Reshaping a minibinder's interface with ThiS

The starting design is a 93-residue minibinder that lays two helices against the sulfur carrier protein ThiS from Nitrospiraceae. Every structure and outcome described here is a computed prediction, and none has been checked at the bench.

The target sequence is: MHGRNTLAIAFLSIRMKIVVNGEHREAEEPLTVAQLLETLHLRSEQVAVEINLKILDRGEFLNWNLQDGDKVEILSFIGGGSPT

The starting binder sequence is: MEGETEEERKRRIIKEAIKLQMRIAKLIRENPEFRPIKMGIQRLLNGDTSPEAIAEAIEYIDRLIEKAREGDKPPHREMLELAEKLKEKVLEL

Predicted complex (target, then binder):
């Protein structure tokens, strides 16, 4: 975390490309589902996750490595919907 | 005595509702005409089966159905099918 050189390097040309809720993202391998959720500030117990049309069990989040081309759908239960 | 408990039944129904809402959410994202409809089913999908949470979910689903009936293109028909199935599931609670 220290040092400007640590923050200046992005390996966009050799990273994976995924789609999360319809938005293209580039990320460095390895990236687990749990780590993706953390980057998005989402808690595992408050979401449902689908990878390439397969809904993942929450027990899989820590060990599921995202792959180049993965299509990720995340449904958040936070925010409770409008009471009106 | 081999039947489901009430809590097991509710959990099963909620799991099915989540699957339907995932499809609906994708359809809304892909079709801007549904975008003004805010999701109102989060409490239910998070396990809150109180009458208030069920009513909120039904109101949301009814808005989806109403919007889906405004058109006759493929996304409208798919939304109608999904939302009607979701309503049936929620009403089983």
């Amino acid at each position: 975390m220290h040092g400007r050189n640590t923050l200046a390097i992005a390996f966009l040309s050799i990273r994976m490309k995924i789609v999360v809720n319809g938005e293209h993202r580039e990320a460095e391998e390895p990236l687990t589902v749990a780590q993706l959720l953390e980057t998005l500030h989402l808690r595992s117990e408050q979401v449902a996750v689908e990878i390439n049309l397969k809904i993942l069990d929450r027990g899989e989040f820590l060990n599921w490595n995202l792959q180049d081309g993965d299509k990720v759908e995340i449904l958040s239960f936070i925010g409770g919907g409008s009471p009106t | 005595m081999e039947g489901e408990t009430e809590e097991e039944r509710k959990r099963r129904i909620i799991k099915e509702a989540i699957k339907l809402q995932m499809r609906i959410a994708k359809l809304i994202r892909e079709n801007p005409e549904f975008r003004p409809i805010k999701m109102g089913i989060q409490r239910l999908l998070n396990g809150d089966t109180s009458p208030e949470a069920i009513a909120e979910a039904i109101e949301y689903i009814d808005r989806l159905i109403e919007k889906a009936r405004e058109g006759d293109k493929p996304p409208h028909r798919e939304m109608l099918e999904l939302a009607e199935k979701l309503k049936e599931k929620v009403l089983e609670l």

On binder helix 1, M22 sits over target strand residues A48, V49, E50, E73 and L75, while R23 and R29 form salt bridges with target E50 and E73. On helix 2, Q42, L45 and N46 gather around F77, an aromatic residue in a target loop. Each round makes substitutions in the best design so far.

Round 1 tries I18V, R23E and E56D. Binder I18 touches target F77, R23 pairs with target E50, and E56, on helix 3, has no lasting contact. Under these substitutions, predicted affinity moves downward, and the starting design stays. The variant cannot be placed reliably on the target, but a glutamate facing target E50 would plausibly turn attraction into repulsion.

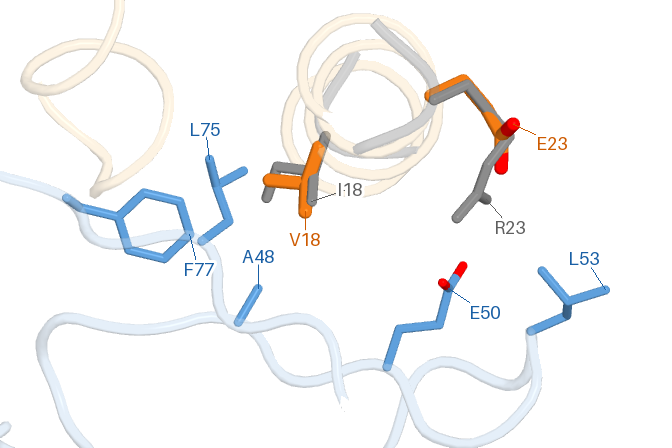
I18V and R23E near target E50 and F77, with old side chains gray, new ones orange and target residues blue. Dashes in these pictures mark polar contacts in a single prediction; the discussion ignores those that don't recur across predictions.

Round 2 combines I18L, M22I and M39K. Binder I18 rests on target F77, M22 covers the strands, and the loop residue M39 touches target L75. Binding is predicted to improve on the starting design, and all three are carried forward. L18 now meets target A48, I22 lies against target E50, I55, E73 and L75, and binder K15 picks up target I55. K39 has no regular partner. The branched side chains may fit the strand surface better than flexible methionine does, though no one substitution can take the credit.

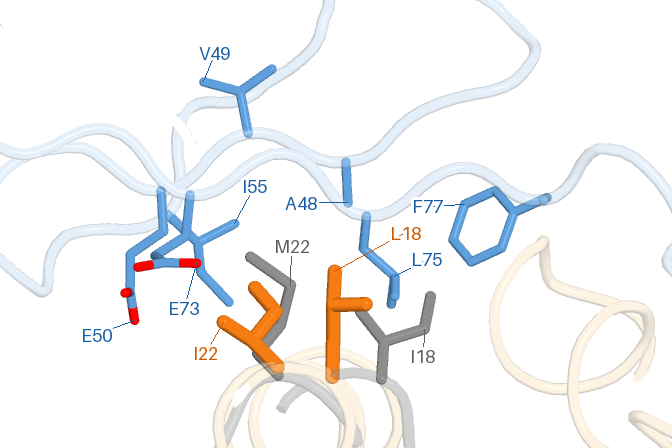
M22I and I18L beside target A48, E50, I55, E73, L75 and F77.

Round 3 makes N46Q on helix 2, where the asparagine now hydrogen-bonds to target R58. When it is introduced, modelled binding improves, so it is kept. Binder Q46 lies against target F77 instead. Glutamine carries the same amide on a chain one methylene longer, and that reach probably suits contact with the ring.

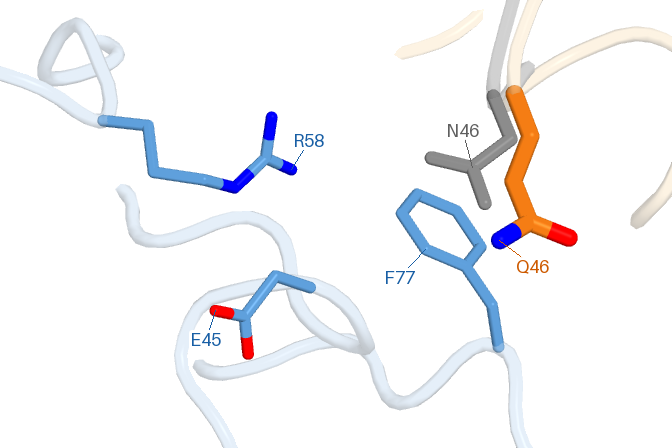
N46Q with target E45, R58 and F77.

Round 4 tries K15D, R29W and Q42Y. Binder K15 touches target I55. R29 leans on target N21, hydrogen-bonds to its backbone and pairs with target E73. Q42 touches target F77 and hydrogen-bonds to the backbone there and at S76. The predicted effect on binding is a large reduction, and no dependable bound arrangement emerges. Tryptophan cannot replace arginine's salt bridge, which is one possible cause.

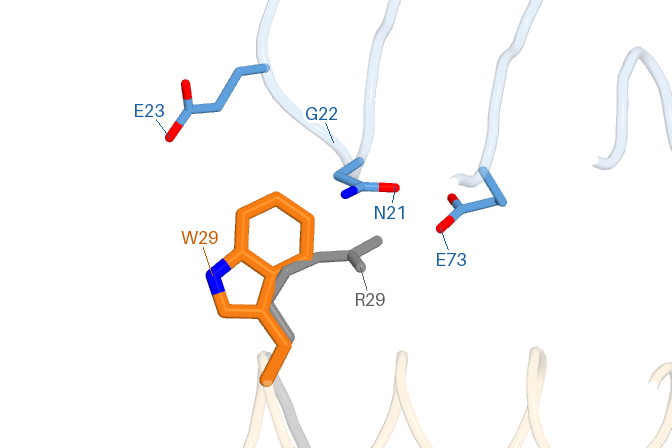
R29W laid onto the earlier design's pose, near target N21 and E73.

Round 5 brings in L18V, K39E and L45Q. Binder L18 by now touches target A48, I55 and F77, L45 rests on target F77, and K39 has no stable contact. For this variant, binding is expected to fall far below the best design so far. Its placement is uncertain, but shortening one leucine and making the other polar probably strips hydrophobic cover from target F77.

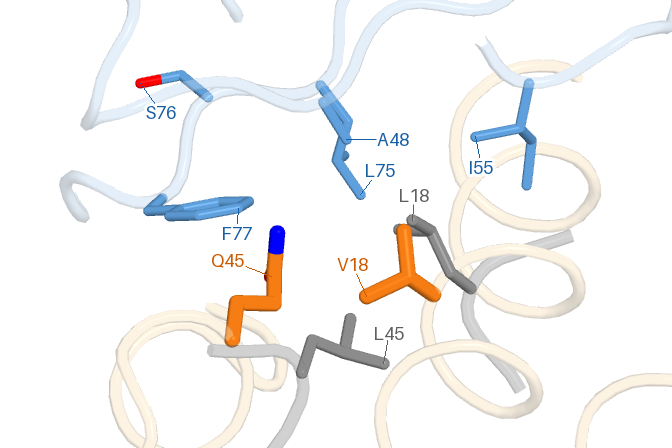
L18V and L45Q near target A48, I55 and F77.

Round 6 applies L18F and L45F to the same leucines flanking target F77, plus A25G at an alanine that grazes target L75. Under these substitutions, computed affinity moves sharply downward. There is no trustworthy complex to inspect. The rings may crowd target F77, and glycine may loosen helix 1.

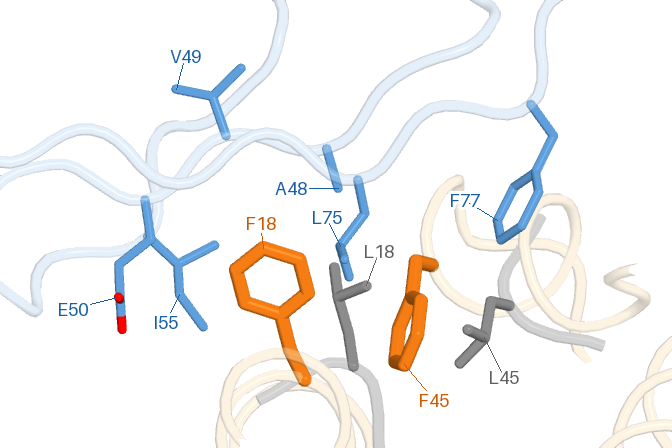
L18F and L45F near target A48, I55, L75 and F77.

Round 7 makes I41G at a binder loop residue with no lasting target contact. Binding is predicted to be about unchanged, and the substitution is not kept. G41 likewise finds no partner. Binder L18 loses target I55 and Q42 loses its hydrogen bond to the target F77 backbone, which suggests that neither contact is essential.

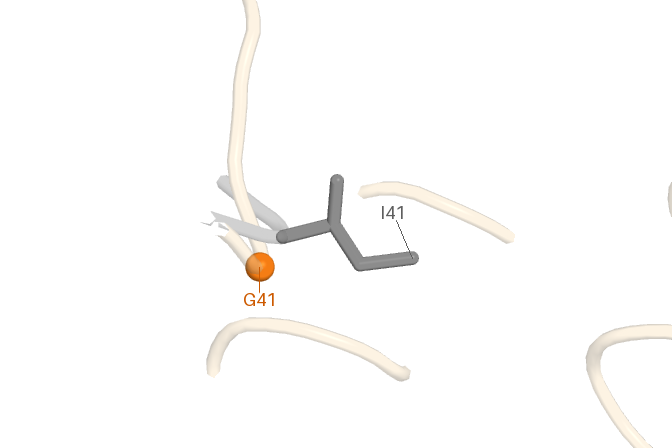
I41G, with no target residue close enough to be drawn.

Round 8 joins I41G to Q21E and Q42Y. Binder Q21 only brushes target L75, I41 has no regular contact, and Q42 touches target F77 and bonds to the nearby backbone. When these enter the best design so far, predicted binding improves, and all three are carried forward. E21 settles against target L75, G41 still has no partner, and Y42 trades the backbone hydrogen bonds for contact with target F77 and G80. A broad ring plausibly suits a phenylalanine and the exposed backbone of a glycine. Q42Y was also in round 4, a reminder that a group's result is no verdict on each member.

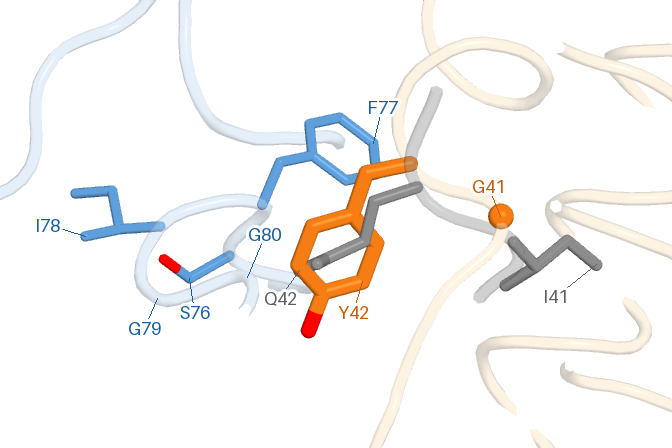
Q42Y and I41G with target residues S76 through G80.

Round 9 tries E21R, I22M and R29E. Binder E21 touches target L75, I22 sits over the strands, and R29 holds target N21 and E73. The modelled effect on binding is a steep reduction, with no reliable placement. Position 29 has again lost its arginine, and this time repulsion from target E73 may add to the cost.

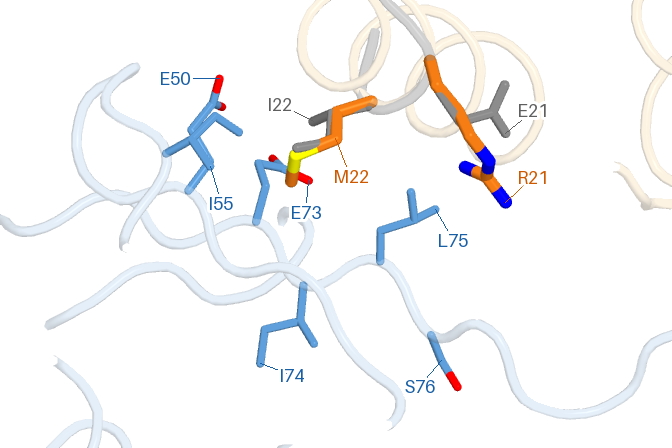
I22M and E21R laid onto the earlier design's pose, near target E50, I55, E73 and L75.

Round 10 restores starting residues through L18I, Y42Q and Q46N. All three outgoing residues touch target F77, with L18 also on target A48 and Y42 on target G80. Binding is expected to decrease greatly. The replacements all still reach target F77, and I18 keeps target A48, but position 42 loses target G80. How fully the side chains cover this loop may matter more than whether they touch it.

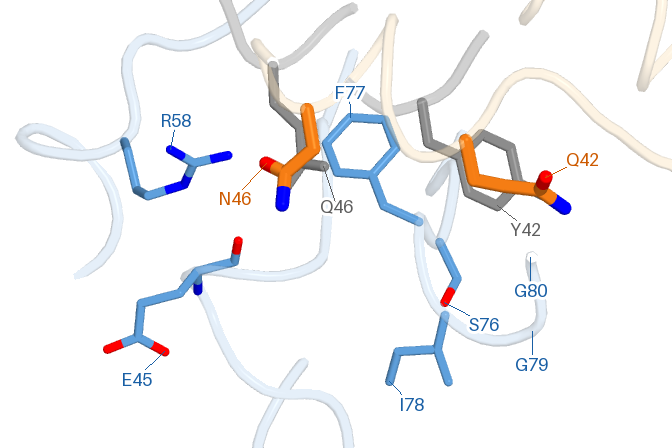
Y42Q and Q46N near target R58, F77 and G80.

Round 11 makes Y42A alone, removing the ring that lies on target F77 and G80. Under Y42A, predicted affinity moves far downward. A42 still touches target F77, but the G80 contact is gone and the binder shifts. This isolates the tyrosine's contribution, and suggests that its large surface helps seat helix 2.

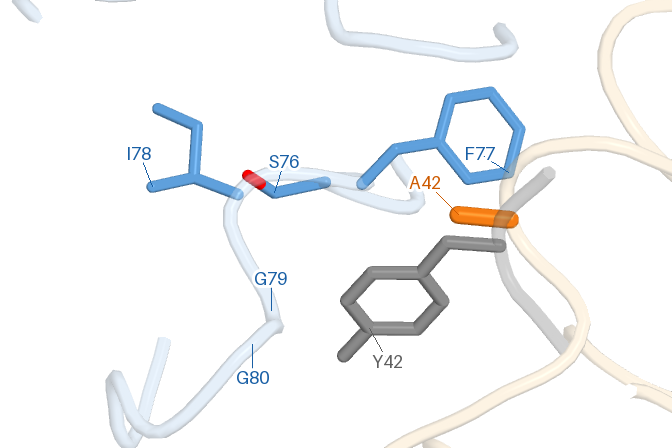
Y42A beside target residues S76 through G80.

Round 12 combines K15E, K26H and Y42R. Binder K15 now forms a salt bridge with target D57, K26 skims target E73, and Y42 covers target F77 and G80. Binding is predicted to be much weaker than in the best design so far, and the bound arrangement is unresolved. Likely contributors are the new acid facing target D57 and the missing aromatic ring.

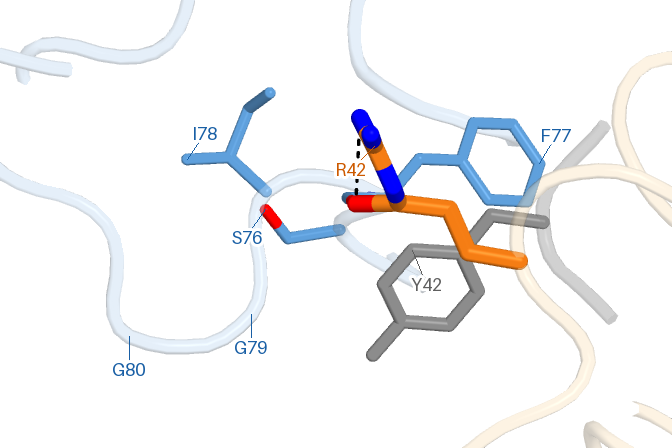
Y42R beside target residues S76 through G80.

Round 13 makes L45S at the helix 2 leucine resting on target F77. When it is introduced, computed binding declines steeply. S45 still contacts target F77, so the list of partners does not explain the drop. Presumably a small, polar serine buries much less of the ring.

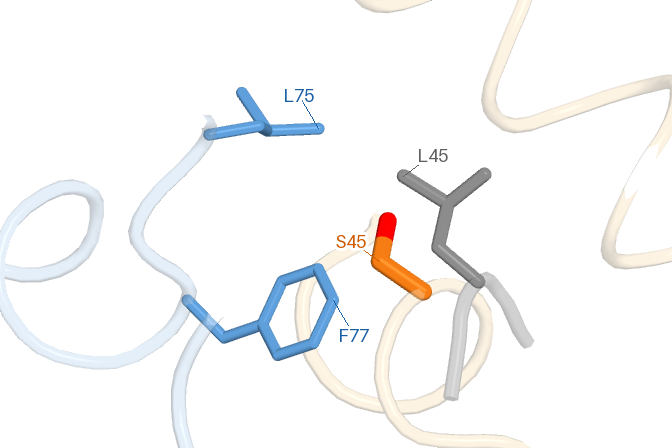
L45S with target L75 and F77.

Round 14 tries E21Y, R23P and L45V. Binder E21 touches target L75, R23 pairs with target E50, and L45 meets target F77. The expected effect on binding is a large reduction, and the variant has no convincing position on the target. Proline cannot form the salt bridge and lacks the backbone NH that a helix uses, so it may distort helix 1, although the other substitutions could also contribute.

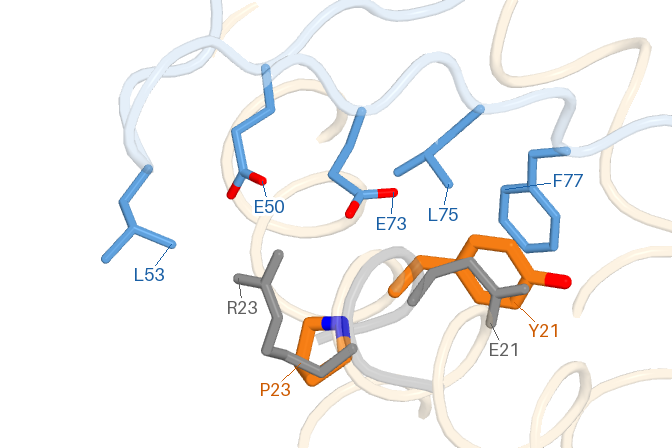
E21Y and R23P near target E50, L53 and L75.

Round 15 takes L45V by itself, shortening the side chain on target F77. Binding of this variant is expected to fall far below the best design so far. V45 keeps contact with the ring, while binder E21 loses target L75. Together with L45S, this suggests that position 45 needs leucine's reach and shape, since hydrophobic character alone is not enough. Valine is also less at home in a helix.

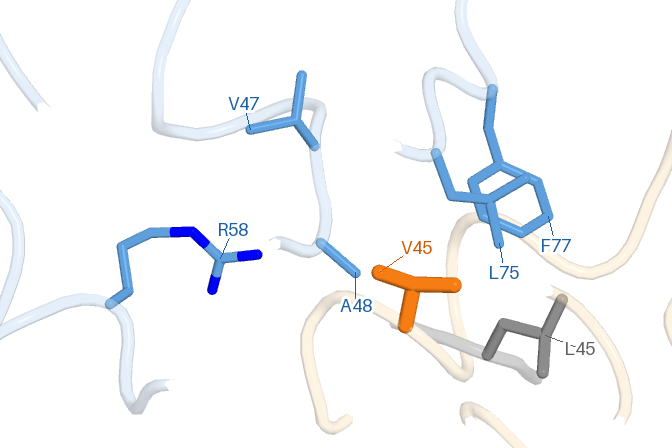
L45V near target A48, L75 and F77.

Round 16 brings in E21A, Y42F and Q46I. Binder E21 lies on target L75, Y42 on target F77 and G80, and Q46 on target F77. Under these substitutions, modelled affinity moves downward. The binder shifts, leaving A21 and F42 in only glancing contact with target L75 and F77, respectively. Binder I46 meets the target's own Q46, V47 and F77, and binder R23 loses its salt bridge to target E50. New contacts on one helix apparently come at a cost to the other.

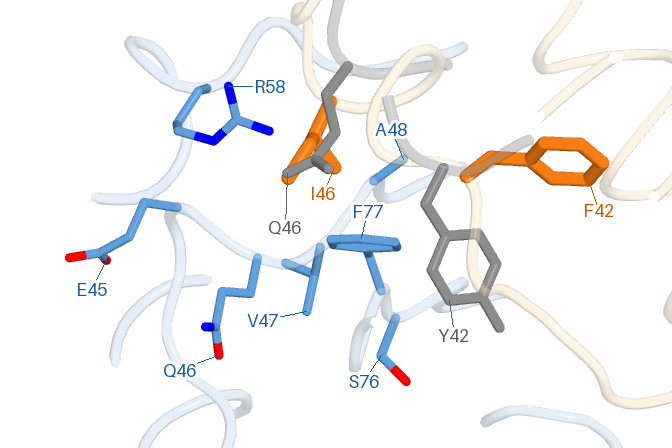
Q46I and Y42F near target Q46, V47 and F77.

Round 17 makes Q46V alone, replacing the binder glutamine that lies against target F77. Binding is predicted to be greatly weakened. V46 merely grazes target E45, while binder L18 loses target F77 and E21 loses target L75. As with asparagine, a shorter side chain seems to support the cluster around the ring less well.

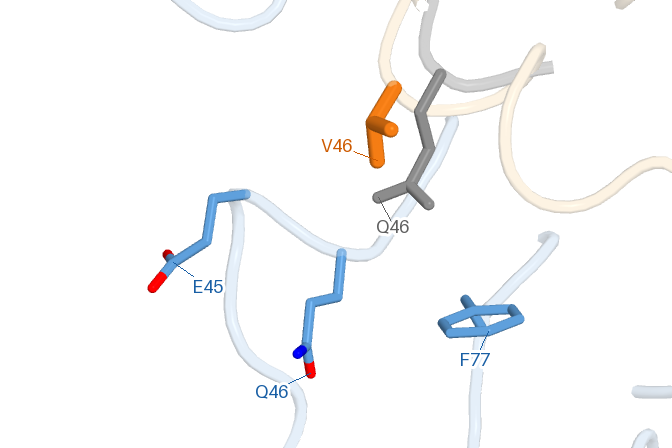
Q46V with target E45, Q46 and F77.

Round 18 combines R29E, Y42F and L45F. Binder R29 holds target N21 and E73, Y42 covers target F77 and G80, and L45 touches target F77. When these are introduced, predicted binding declines sharply. With no reliable complex, repulsion from target E73 and crowding around target F77 are reasonable guesses that cannot be separated.

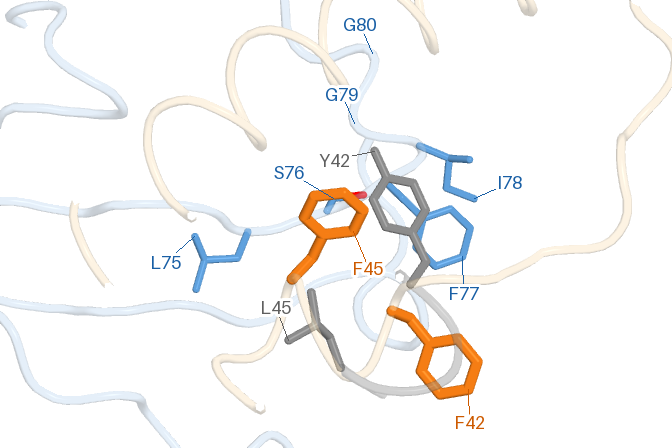
Y42F and L45F near target L75, F77 and G80.

Round 19 tries K38I, Y42F and Q46I. Binder K38 is a loop residue without a stable contact, while Y42 and Q46 lie on target F77, with Y42 extending to target G80. The computed effect on binding is a large reduction. I38 gains no partner, and F42 and I46 both touch target F77, but position 42 no longer reaches target G80 and binder L18 loses target F77. The tyrosine hydroxyl may matter, though Y42F is never tested alone.

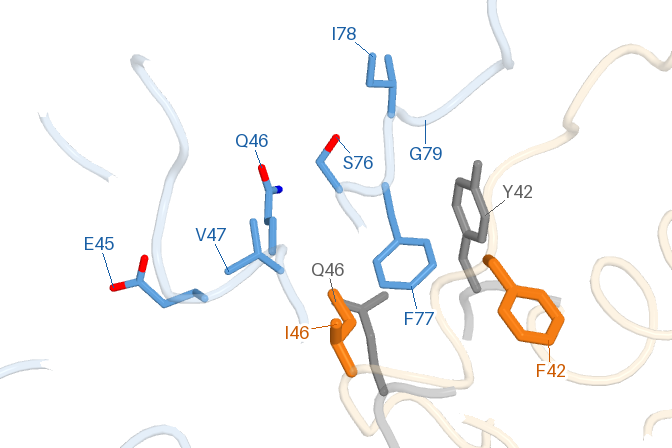
Y42F and Q46I near target Q46, V47 and F77.

The best design overall comes from round 8. It carries I18L, Q21E, M22I, M39K, I41G, Q42Y and N46Q, has a confidently modelled interface, and is predicted to bind far better than the start.

Its sequence is: MEGETEEERKRRIIKEALKLEIRIAKLIRENPEFRPIKKGGYRLLQGDTSPEAIAEAIEYIDRLIEKAREGDKPPHREMLELAEKLKEKVLEL

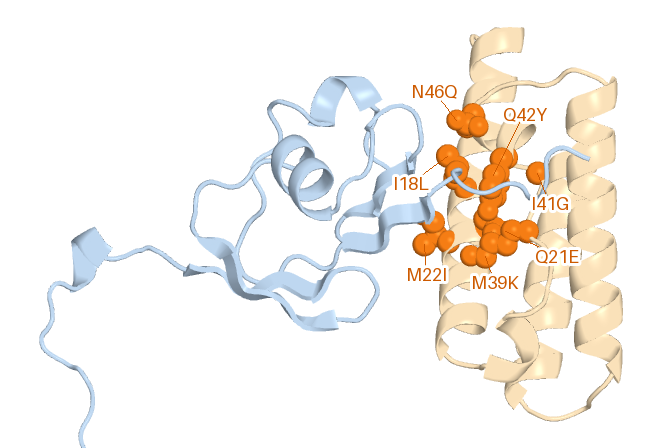
The whole final complex, with the target pale blue, the binder pale orange and side chains that differ from the start as orange spheres.

The predictions favor a binder that surrounds target F77 with closely fitted side chains. The firmest evidence, from single substitutions, is on helix 2: a broad tyrosine at 42 that also reaches target G80, a leucine at 45, and a long glutamine at 46. Smaller residues tried at these positions are predicted to weaken binding, often while still touching the ring.

On helix 1, where the evidence comes from grouped substitutions, the predictions favor branched hydrophobic residues, L18 and I22, over the target's strands, with binder K19 against target I55 and E21 against target L75. Around them they favor positive charges, with binder K15, R23 and R29 meeting target D57, E50 and E73, respectively. They argue against reversing those charges and, more tentatively, against phenylalanine at 18 or 45 and glycine or proline within helix 1.